# Tuning a minibinder against a mycothiol-dependent maleylpyruvate isomerase domain protein

The target surface covered by this binder is made mostly of loops, with smaller contributions from helix and strand. It mixes exposed aromatic rings with acidic and basic side chains, and it belongs to a mycothiol-dependent maleylpyruvate isomerase metal-binding domain-containing protein from Actinomycetes.

Target sequence: MTISWPDLVTSAAADGVSVLAKGADQDWSRDAGDLDWTCRQTLDHMALGVVGYAGLLIAQPADRYIALFASLDGQAPIPACLEGIRISATILASAVREAVPEVRAWHPYGHSDGPGFAAMGTLEILVHSRDIALTLGIDWTPPDDLCAPVVERLFPDAPAGHDPARTLLWCTGRVALPGLGRRKEWQWHGDVR

The binder is a helical miniprotein of 89 residues.

Starting sequence: DVLEKVVNGFKPGKYKKELLKLARKTKRLLKRIKRKPKKDAIKDRKKLKKVAEKTIKVAEEAYENGAVSESTLNEAISVSYFYVFQEPQ

Here is the predicted structure of the unmutated complex.
Amino acid sequence: MTISWPDLVTSAAADGVSVLAKGADQDWSRDAGDLDWTCRQTLDHMALGVVGYAGLLIAQPADRYIALFASLDGQAPIPACLEGIRISATILASAVREAVPEVRAWHPYGHSDGPGFAAMGTLEILVHSRDIALTLGIDWTPPDDLCAPVVERLFPDAPAGHDPARTLLWCTGRVALPGLGRRKEWQWHGDVR
Amino acid sequence: DVLEKVVNGFKPGKYKKELLKLARKTKRLLKRIKRKPKKDAIKDRKKLKKVAEKTIKVAEEAYENGAVSESTLNEAISVSYFYVFQEPQ
Repeated sequence: MTISWPDLVTSAAADGVSVLAKGADQDWSRDAGDLDWTCRQTLDHMALGVVGYAGLLIAQPADRYIALFASLDGQAPIPACLEGIRISATILASAVREAVPEVRAWHPYGHSDGPGFAAMGTLEILVHSRDIALTLGIDWTPPDDLCAPVVERLFPDAPAGHDPARTLLWCTGRVALPGLGRRKEWQWHGDVR
Repeated sequence: DVLEKVVNGFKPGKYKKELLKLARKTKRLLKRIKRKPKKDAIKDRKKLKKVAEKTIKVAEEAYENGAVSESTLNEAISVSYFYVFQEPQ
């Protein structure tokens, strides 16, 4: 894979926003996929996570999270919220672009670096866009070329021999794989290896 | 699981014992919440917040009494808030 980590983040957002825009007029108060969040809440969580990872790369805390919470305007129309996702991704991509290889920031699932937080942000965008797309009746699978770097960076024990998108969805508890039931509990691994 | 790892960094004694009990309760609550629809998990999420607040208070008391480093205290606080507000689904 030759796509840069900052471009991975912005490409994920471009794809997710494009797909979700197709359902912008639908009822976003329905729960996203199997989540206990509405589609609107899920989109808000995506923005929270993605901006938060940028904040971690900027602040570089050694032993704590950050006190900044991002949120989308709860009264804004869906197209404006989708623009908010594109903005969030641009903010993270900029922080990733500026991060030198020695940057480390605390996260509960491992002290991580620019590539790690880019992978986490890409995961949030792709997997949650699929959760929302399922509820909106949009037949969409995240692109393999965007999923493969995320699996490699965050899931060192991921099963081999499957399409990257399906592997990522298995790693995050969304689907089964042949011979492997759907995961009930999961976490990513952000430590630099 | 992460909270238990952090609590293992506390000095052996009453604070560590209490924090391990709270960490195990946190783990059970998280499992129950993940197995329920959102509407059926409201009470469990309220309990999770209360357990997190107690965890933070006990960890702060441990720090005031020399039973943990500032760094390990900060991690315990941050993980406790993460479970209430930030954990990925």

All structures and binding effects described here are inferred by computation, not observed in an experiment. Each mutant carries one substitution in the binder and is compared with the template, meaning the best design so far. The starting design, which is the initial template, has no reliably predicted placement on the target.

## 1. S78->N

Replacing serine with asparagine in binder helix 4 is computed to be unfavorable. The side chain stays polar but grows from a hydroxyl to an amide. Neither version is placed reliably on the target, so contacts cannot explain the difference. The template keeps S78.

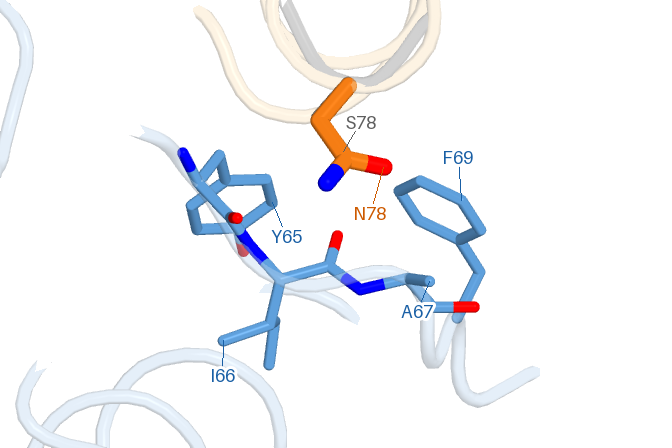
S78->N with the old binder laid onto the new pose, showing the old side chain in gray, the new one in orange, and target Y65, I66, A67 and F69 in blue. Here and below, any dashes link polar atoms that lie close in one sampled model; the text follows the consensus of the predictions, so the two can differ.

## 2. S78->I

Isoleucine at the same position also comes out behind in the prediction. It trades the hydroxyl for a branched hydrocarbon, adding bulk and removing a hydrogen-bonding group. The binding mode remains uncertain, so no particular interaction can be blamed, and serine stays.

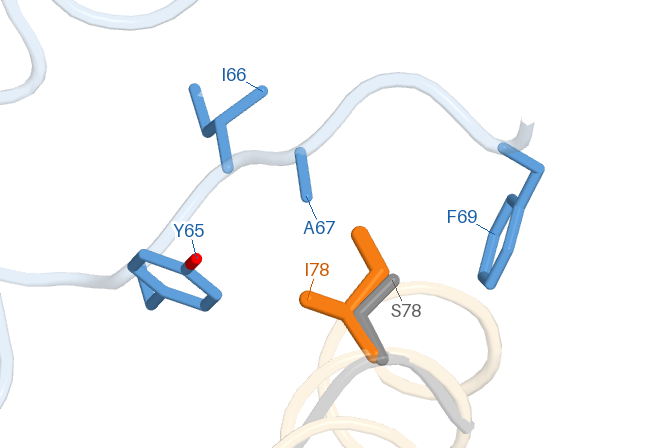
S78->I near target Y65, I66, A67 and F69, with the old binder laid onto the new pose.

## 3. S71->A

This substitution, earlier in helix 4, underperforms in silico. Alanine generally suits a helix better than serine does, but that tendency brings no net benefit here. With no dependable model of either complex, the cause is unresolved, and the template is unchanged.

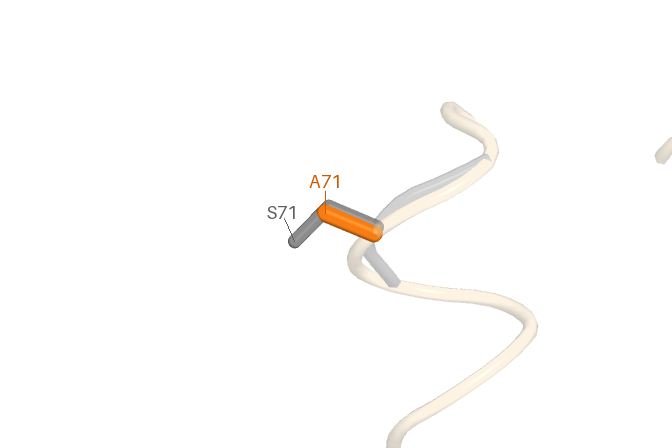
S71->A with the old binder laid onto the new pose and no target residue close enough to be drawn.

## 4. E75->K

Reversing this charge in helix 4 is predicted to stabilize the complex greatly. The binder now takes up a well-defined position, with K75 lying against target D63 and W106 and its backbone hydrogen-bonded to that of D63.

Lysine plausibly fits because its positive charge complements the nearby aspartate, while its long hydrocarbon stem can rest on the tryptophan ring. This mutant becomes the template.

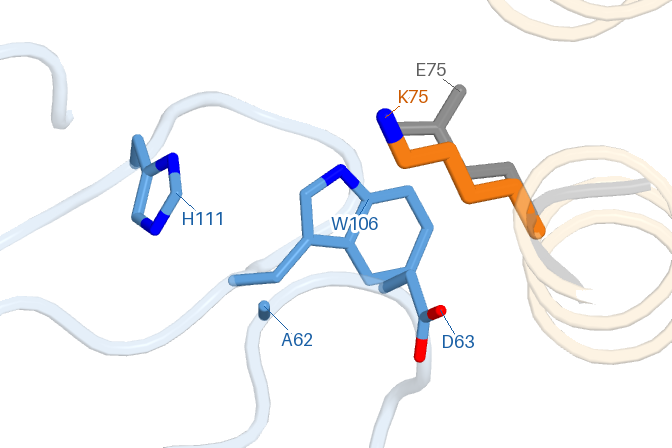
E75->K beside target A62, D63, W106 and H111.

## 5. V2->E

Glutamate near the start of helix 1 is computed to be strongly unfavorable. In the template, V2 nestles against target P108 and Y109, whereas the mutant has no dependable docking position. A likely reason is that a carboxylate is costly to withdraw from water against largely nonpolar rings. V2 is retained.

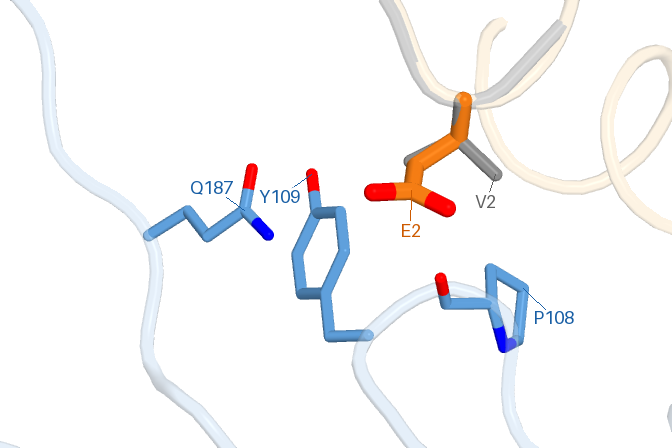
V2->E near target P108, Y109 and Q187, with the mutant laid onto the earlier design's pose.

## 6. K75->V

Valine at position 75 falls far behind in the prediction. The defined arrangement in which K75 meets target D63 and W106 gives way to an uncertain one. This suggests that lysine offers more than the absence of a negative charge: its reach, its positive charge or its better fit to a helix may all matter. K75 stays.

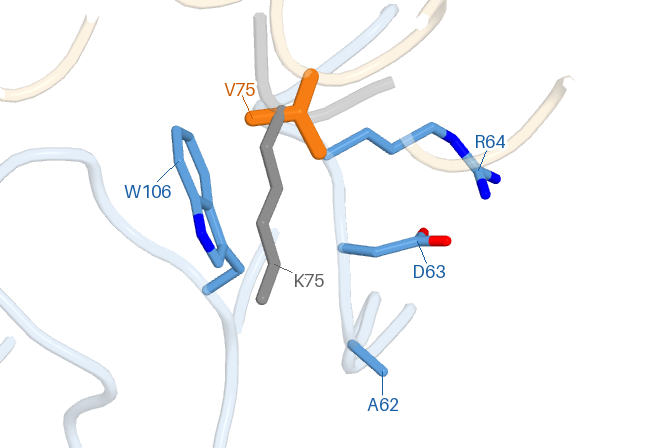
K75->V with target A62, D63, R64 and W106.

## 7. K38->R

Exchanging one basic residue for another in helix 3 is computed to be roughly neutral. K38 forms a salt bridge with target D31, and it both touches target D36 and hydrogen-bonds to its backbone. Arginine keeps only the packing against D36, so the lysine's polar contacts appear dispensable in this setting. With no clear gain, the template keeps K38.

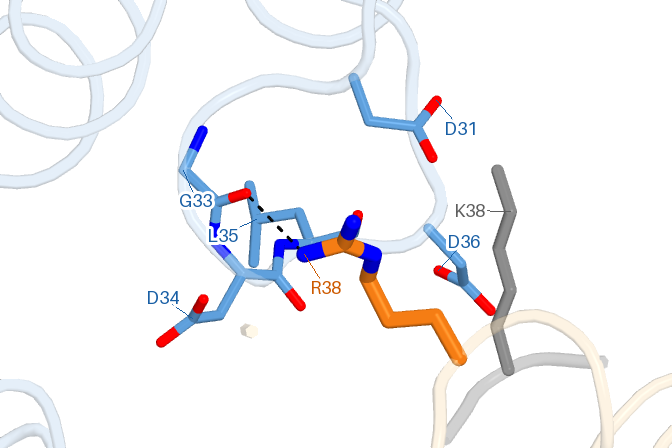
K38->R beside target D31, G33, D34, L35 and D36.

## 8. K34->R

The same exchange in helix 2 comes out about level in the prediction. K34 only grazes target K184 and E185, while arginine rests more fully on E185. Elsewhere, binder V2 loses contact with target P108, binder K31 with target E185, and binder K38 gives up its salt bridge to target D31. The gain and losses may cancel, and the substitution is not carried forward.

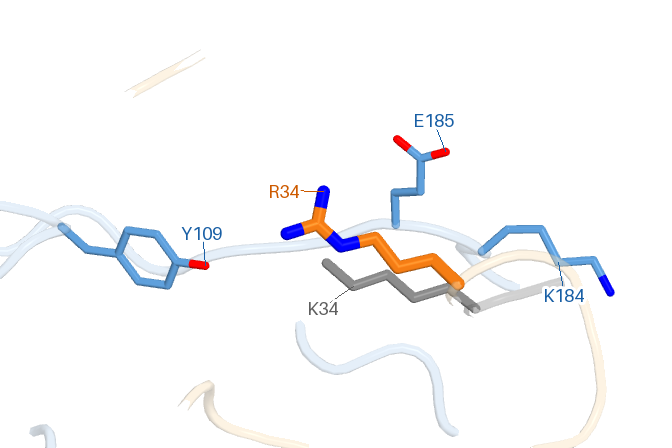
K34->R with target Y109, K184 and E185.

## 9. R35->Y

Tyrosine at the next position in helix 2 makes little difference in silico. R35 leans on target K184 and forms a salt bridge with target E185. Tyrosine gives up the charge pair but lies against both residues, which suggests that a ring's packing can stand in for it. The template remains as it was.

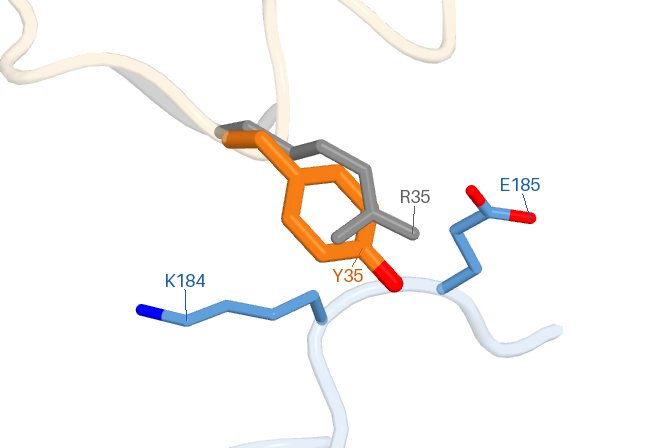
R35->Y beside target K184 and E185.

## 10. V2->I

Enlarging valine to isoleucine leaves predicted stability about the same. Where V2 touches both target P108 and Y109, I2 keeps only Y109. The site seems to accept another branched hydrophobic residue without rewarding the extra carbon, so valine stays.

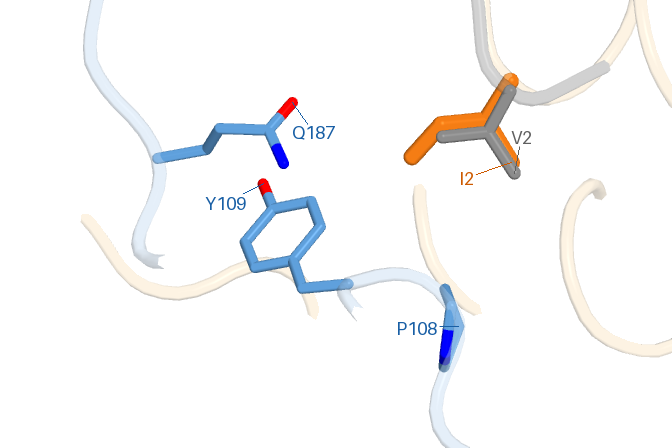
V2->I near target P108, Y109 and Q187.

## 11. R35->H

Histidine at binder position 35 outperforms the template in silico. The arginine's salt bridge to target E185 is replaced by a compact ring resting against target K184 and E185.

Tyrosine touches the same pair without a gain, so packing alone does not explain the result. Histidine's smaller size and its ability to donate or accept hydrogen bonds may suit this charged loop. The new template carries H35 and K75.

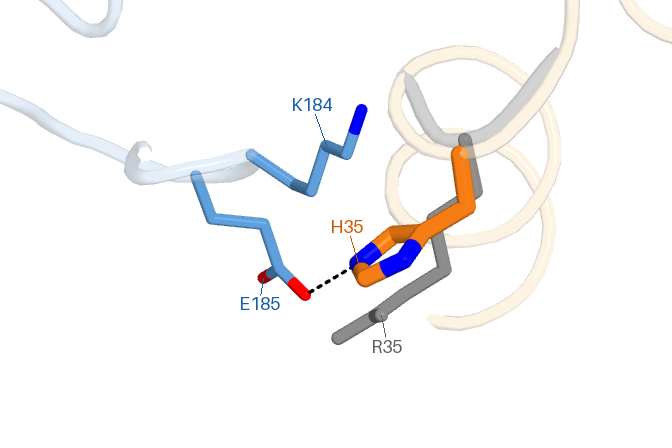
R35->H beside target K184 and E185.

## 12. R45->L

Placing leucine here in helix 3 is predicted to destabilize the complex severely. R45 forms a salt bridge with target D36, which leucine cannot reproduce, and the mutant no longer settles into a reliable position. This charge pair seems to be an anchor, unlike the one between binder K38 and target D31. R45 is kept.

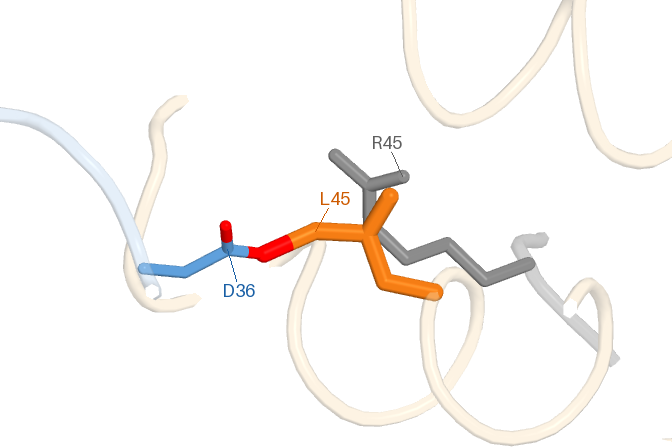
R45->L with target D36.

## 13. S78->M

Methionine at position 78 underperforms by a wide margin in silico. In the current template, S78 sits against target R64, Y65 and W106 and hydrogen-bonds to the Y65 backbone. With methionine, the binder's placement becomes uncertain.

Asparagine and isoleucine, tested on the starting design, are also larger than serine, so a tight site that prefers a small polar residue would fit all three results. Serine stays.

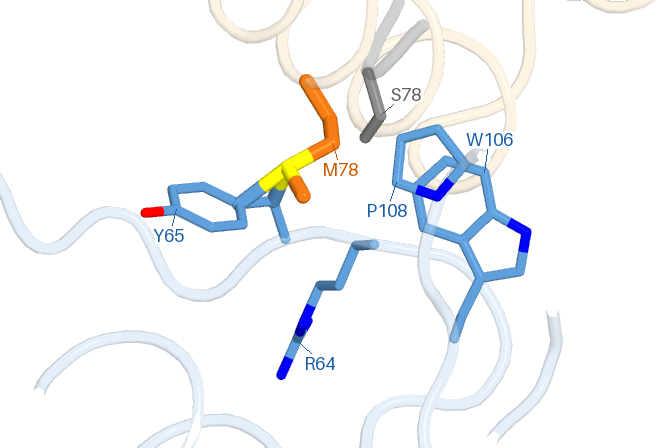
S78->M among target R64, Y65, W106 and P108.

## 14. V2->N

Asparagine at position 2 is computed to be highly unfavorable. It makes a hydrogen bond to the backbone of target P108 but loses valine's packing against P108 and Y109. Taken with the glutamate and isoleucine mutants, this points to a need for nonpolar contact that a new hydrogen bond does not satisfy. The template keeps V2.

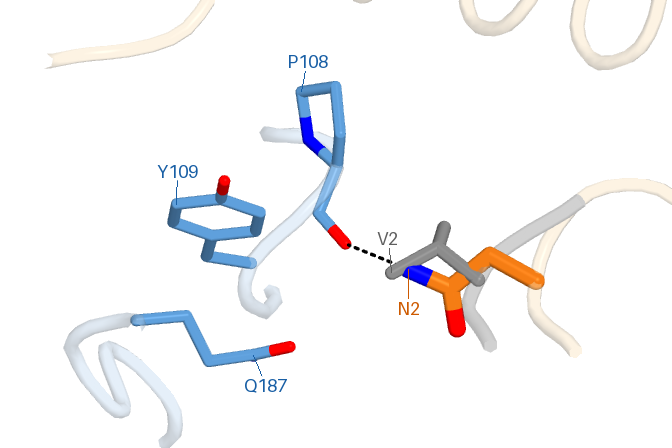
V2->N near target P108, Y109 and Q187.

## 15. K75->E

Restoring the original glutamate in the current template comes out behind in the prediction. E75 preserves the backbone hydrogen bond with target D63 and the packing against D63 and W106, and even adds a hydrogen bond to W106. Meanwhile, binder S78 loses its packing against target Y65.

That loss, or repulsion between glutamate and target D63, may outweigh the added bond. K75 is retained.

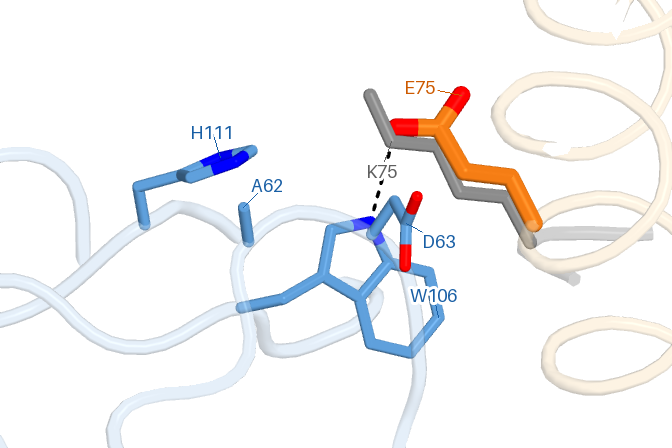
K75->E beside target A62, D63, W106 and H111.

## 16. Q89->R

Arginine at the end of the binder's C-terminal loop performs on a par with the template in silico. Like glutamine, it touches target W37 and uses its backbone to hydrogen-bond to target R174, and it adds a salt bridge with target D36.

Binder Y81 and F85 gain contact with target F69, while target R64 gains contact with binder N74 and loses it with S78. The contacts do not explain why these additions bring no advantage. Q89 stays.

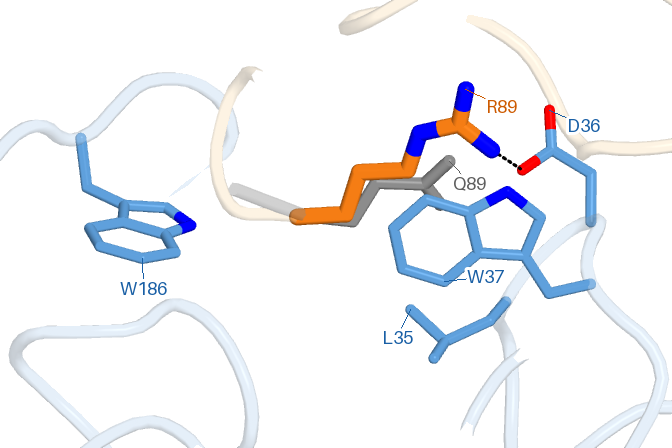
Q89->R with target L35, D36, W37 and W186.

## 17. A41->R

Arginine in place of this helix 3 alanine is computed to be favorable. A41 makes no consistent contact with the target. R41 reaches across to lie against target D36, form a salt bridge with it and hydrogen-bond to the backbone of target D34, although binder K38 loses its packing against D36.

One helical turn from R45, the new arginine probably reinforces the hold on this acidic loop. It joins H35 and K75 in the template.

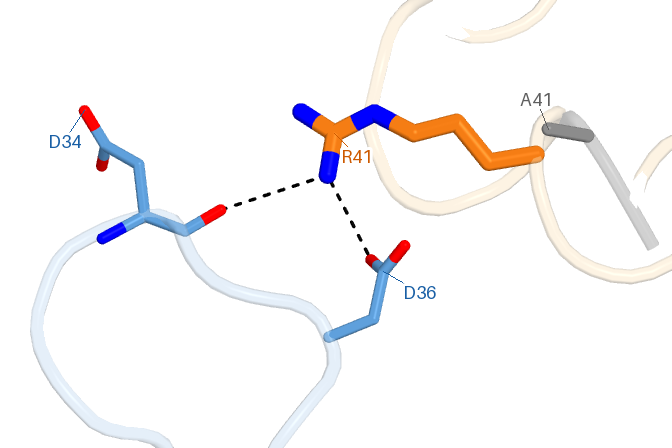
A41->R beside target D34 and D36.

## 18. E87->A

Trimming this glutamate in the C-terminal loop to alanine is predicted to destabilize the complex. E87 rests against target Y109 and hydrogen-bonds to it, whereas alanine only brushes target W37 and Y109. Binder Q89 gains contact with target D36, but binder H35 loses its packing against target E185. The weakened interaction with Y109 is a plausible cause, and E87 is kept.

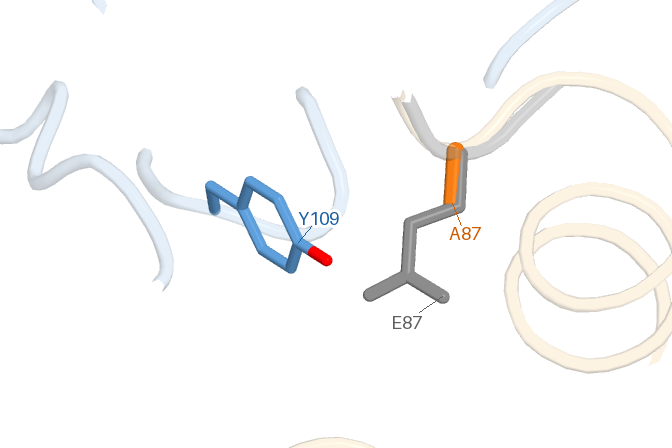
E87->A beside target Y109.

## The best design and what this target wants

The best design is mutant 17, which carries R35->H/A41->R/E75->K. It comes out far ahead of the start in the prediction, and its interface is modelled with confidence.

Final sequence: DVLEKVVNGFKPGKYKKELLKLARKTKRLLKRIKHKPKKDRIKDRKKLKKVAEKTIKVAEEAYENGAVSESTLNKAISVSYFYVFQEPQ

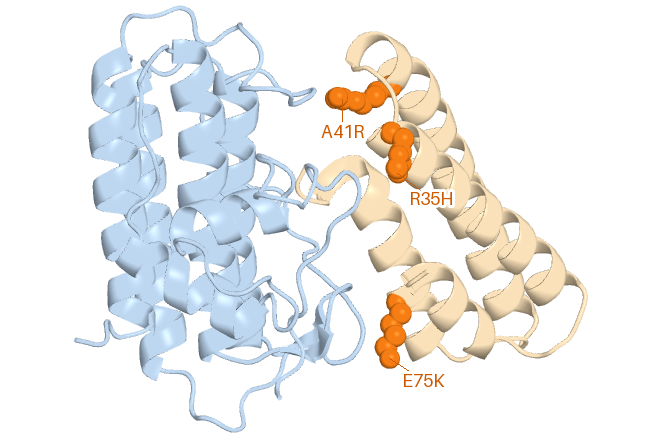
The whole final complex, with the target in pale blue, the binder in pale orange and the side chains that differ from the start as orange spheres.

The predictions favor long, basic side chains opposite the target's aspartates: binder R41 and R45 at target D36, and binder K75 against target D63 and W106. Facing target K184 and E185, they prefer histidine at binder position 35 to arginine or tyrosine, and in the final model it also hydrogen-bonds to E185.

Around the target's aromatic residues, they favor a branched hydrophobic side chain at binder position 2 for target P108 and Y109, a small serine at 78 for the backbone of target Y65, and glutamate over alanine at 87 for target Y109. Binder V79, F82, Q86 and P88 also cover aromatic residues in the model, although no mutant tests them. Binder positions 34, 38 and 89 accept arginine with no computed benefit.

The predictions disfavor polar or acidic residues at binder position 2, leucine at 45, glutamate or valine at 75, added bulk at 78, and alanine at 87 or, in the starting design, at 71. An extra hydrogen bond or salt bridge is not enough by itself: the favored side chains appear to match the size, charge and polarity of the patch they face.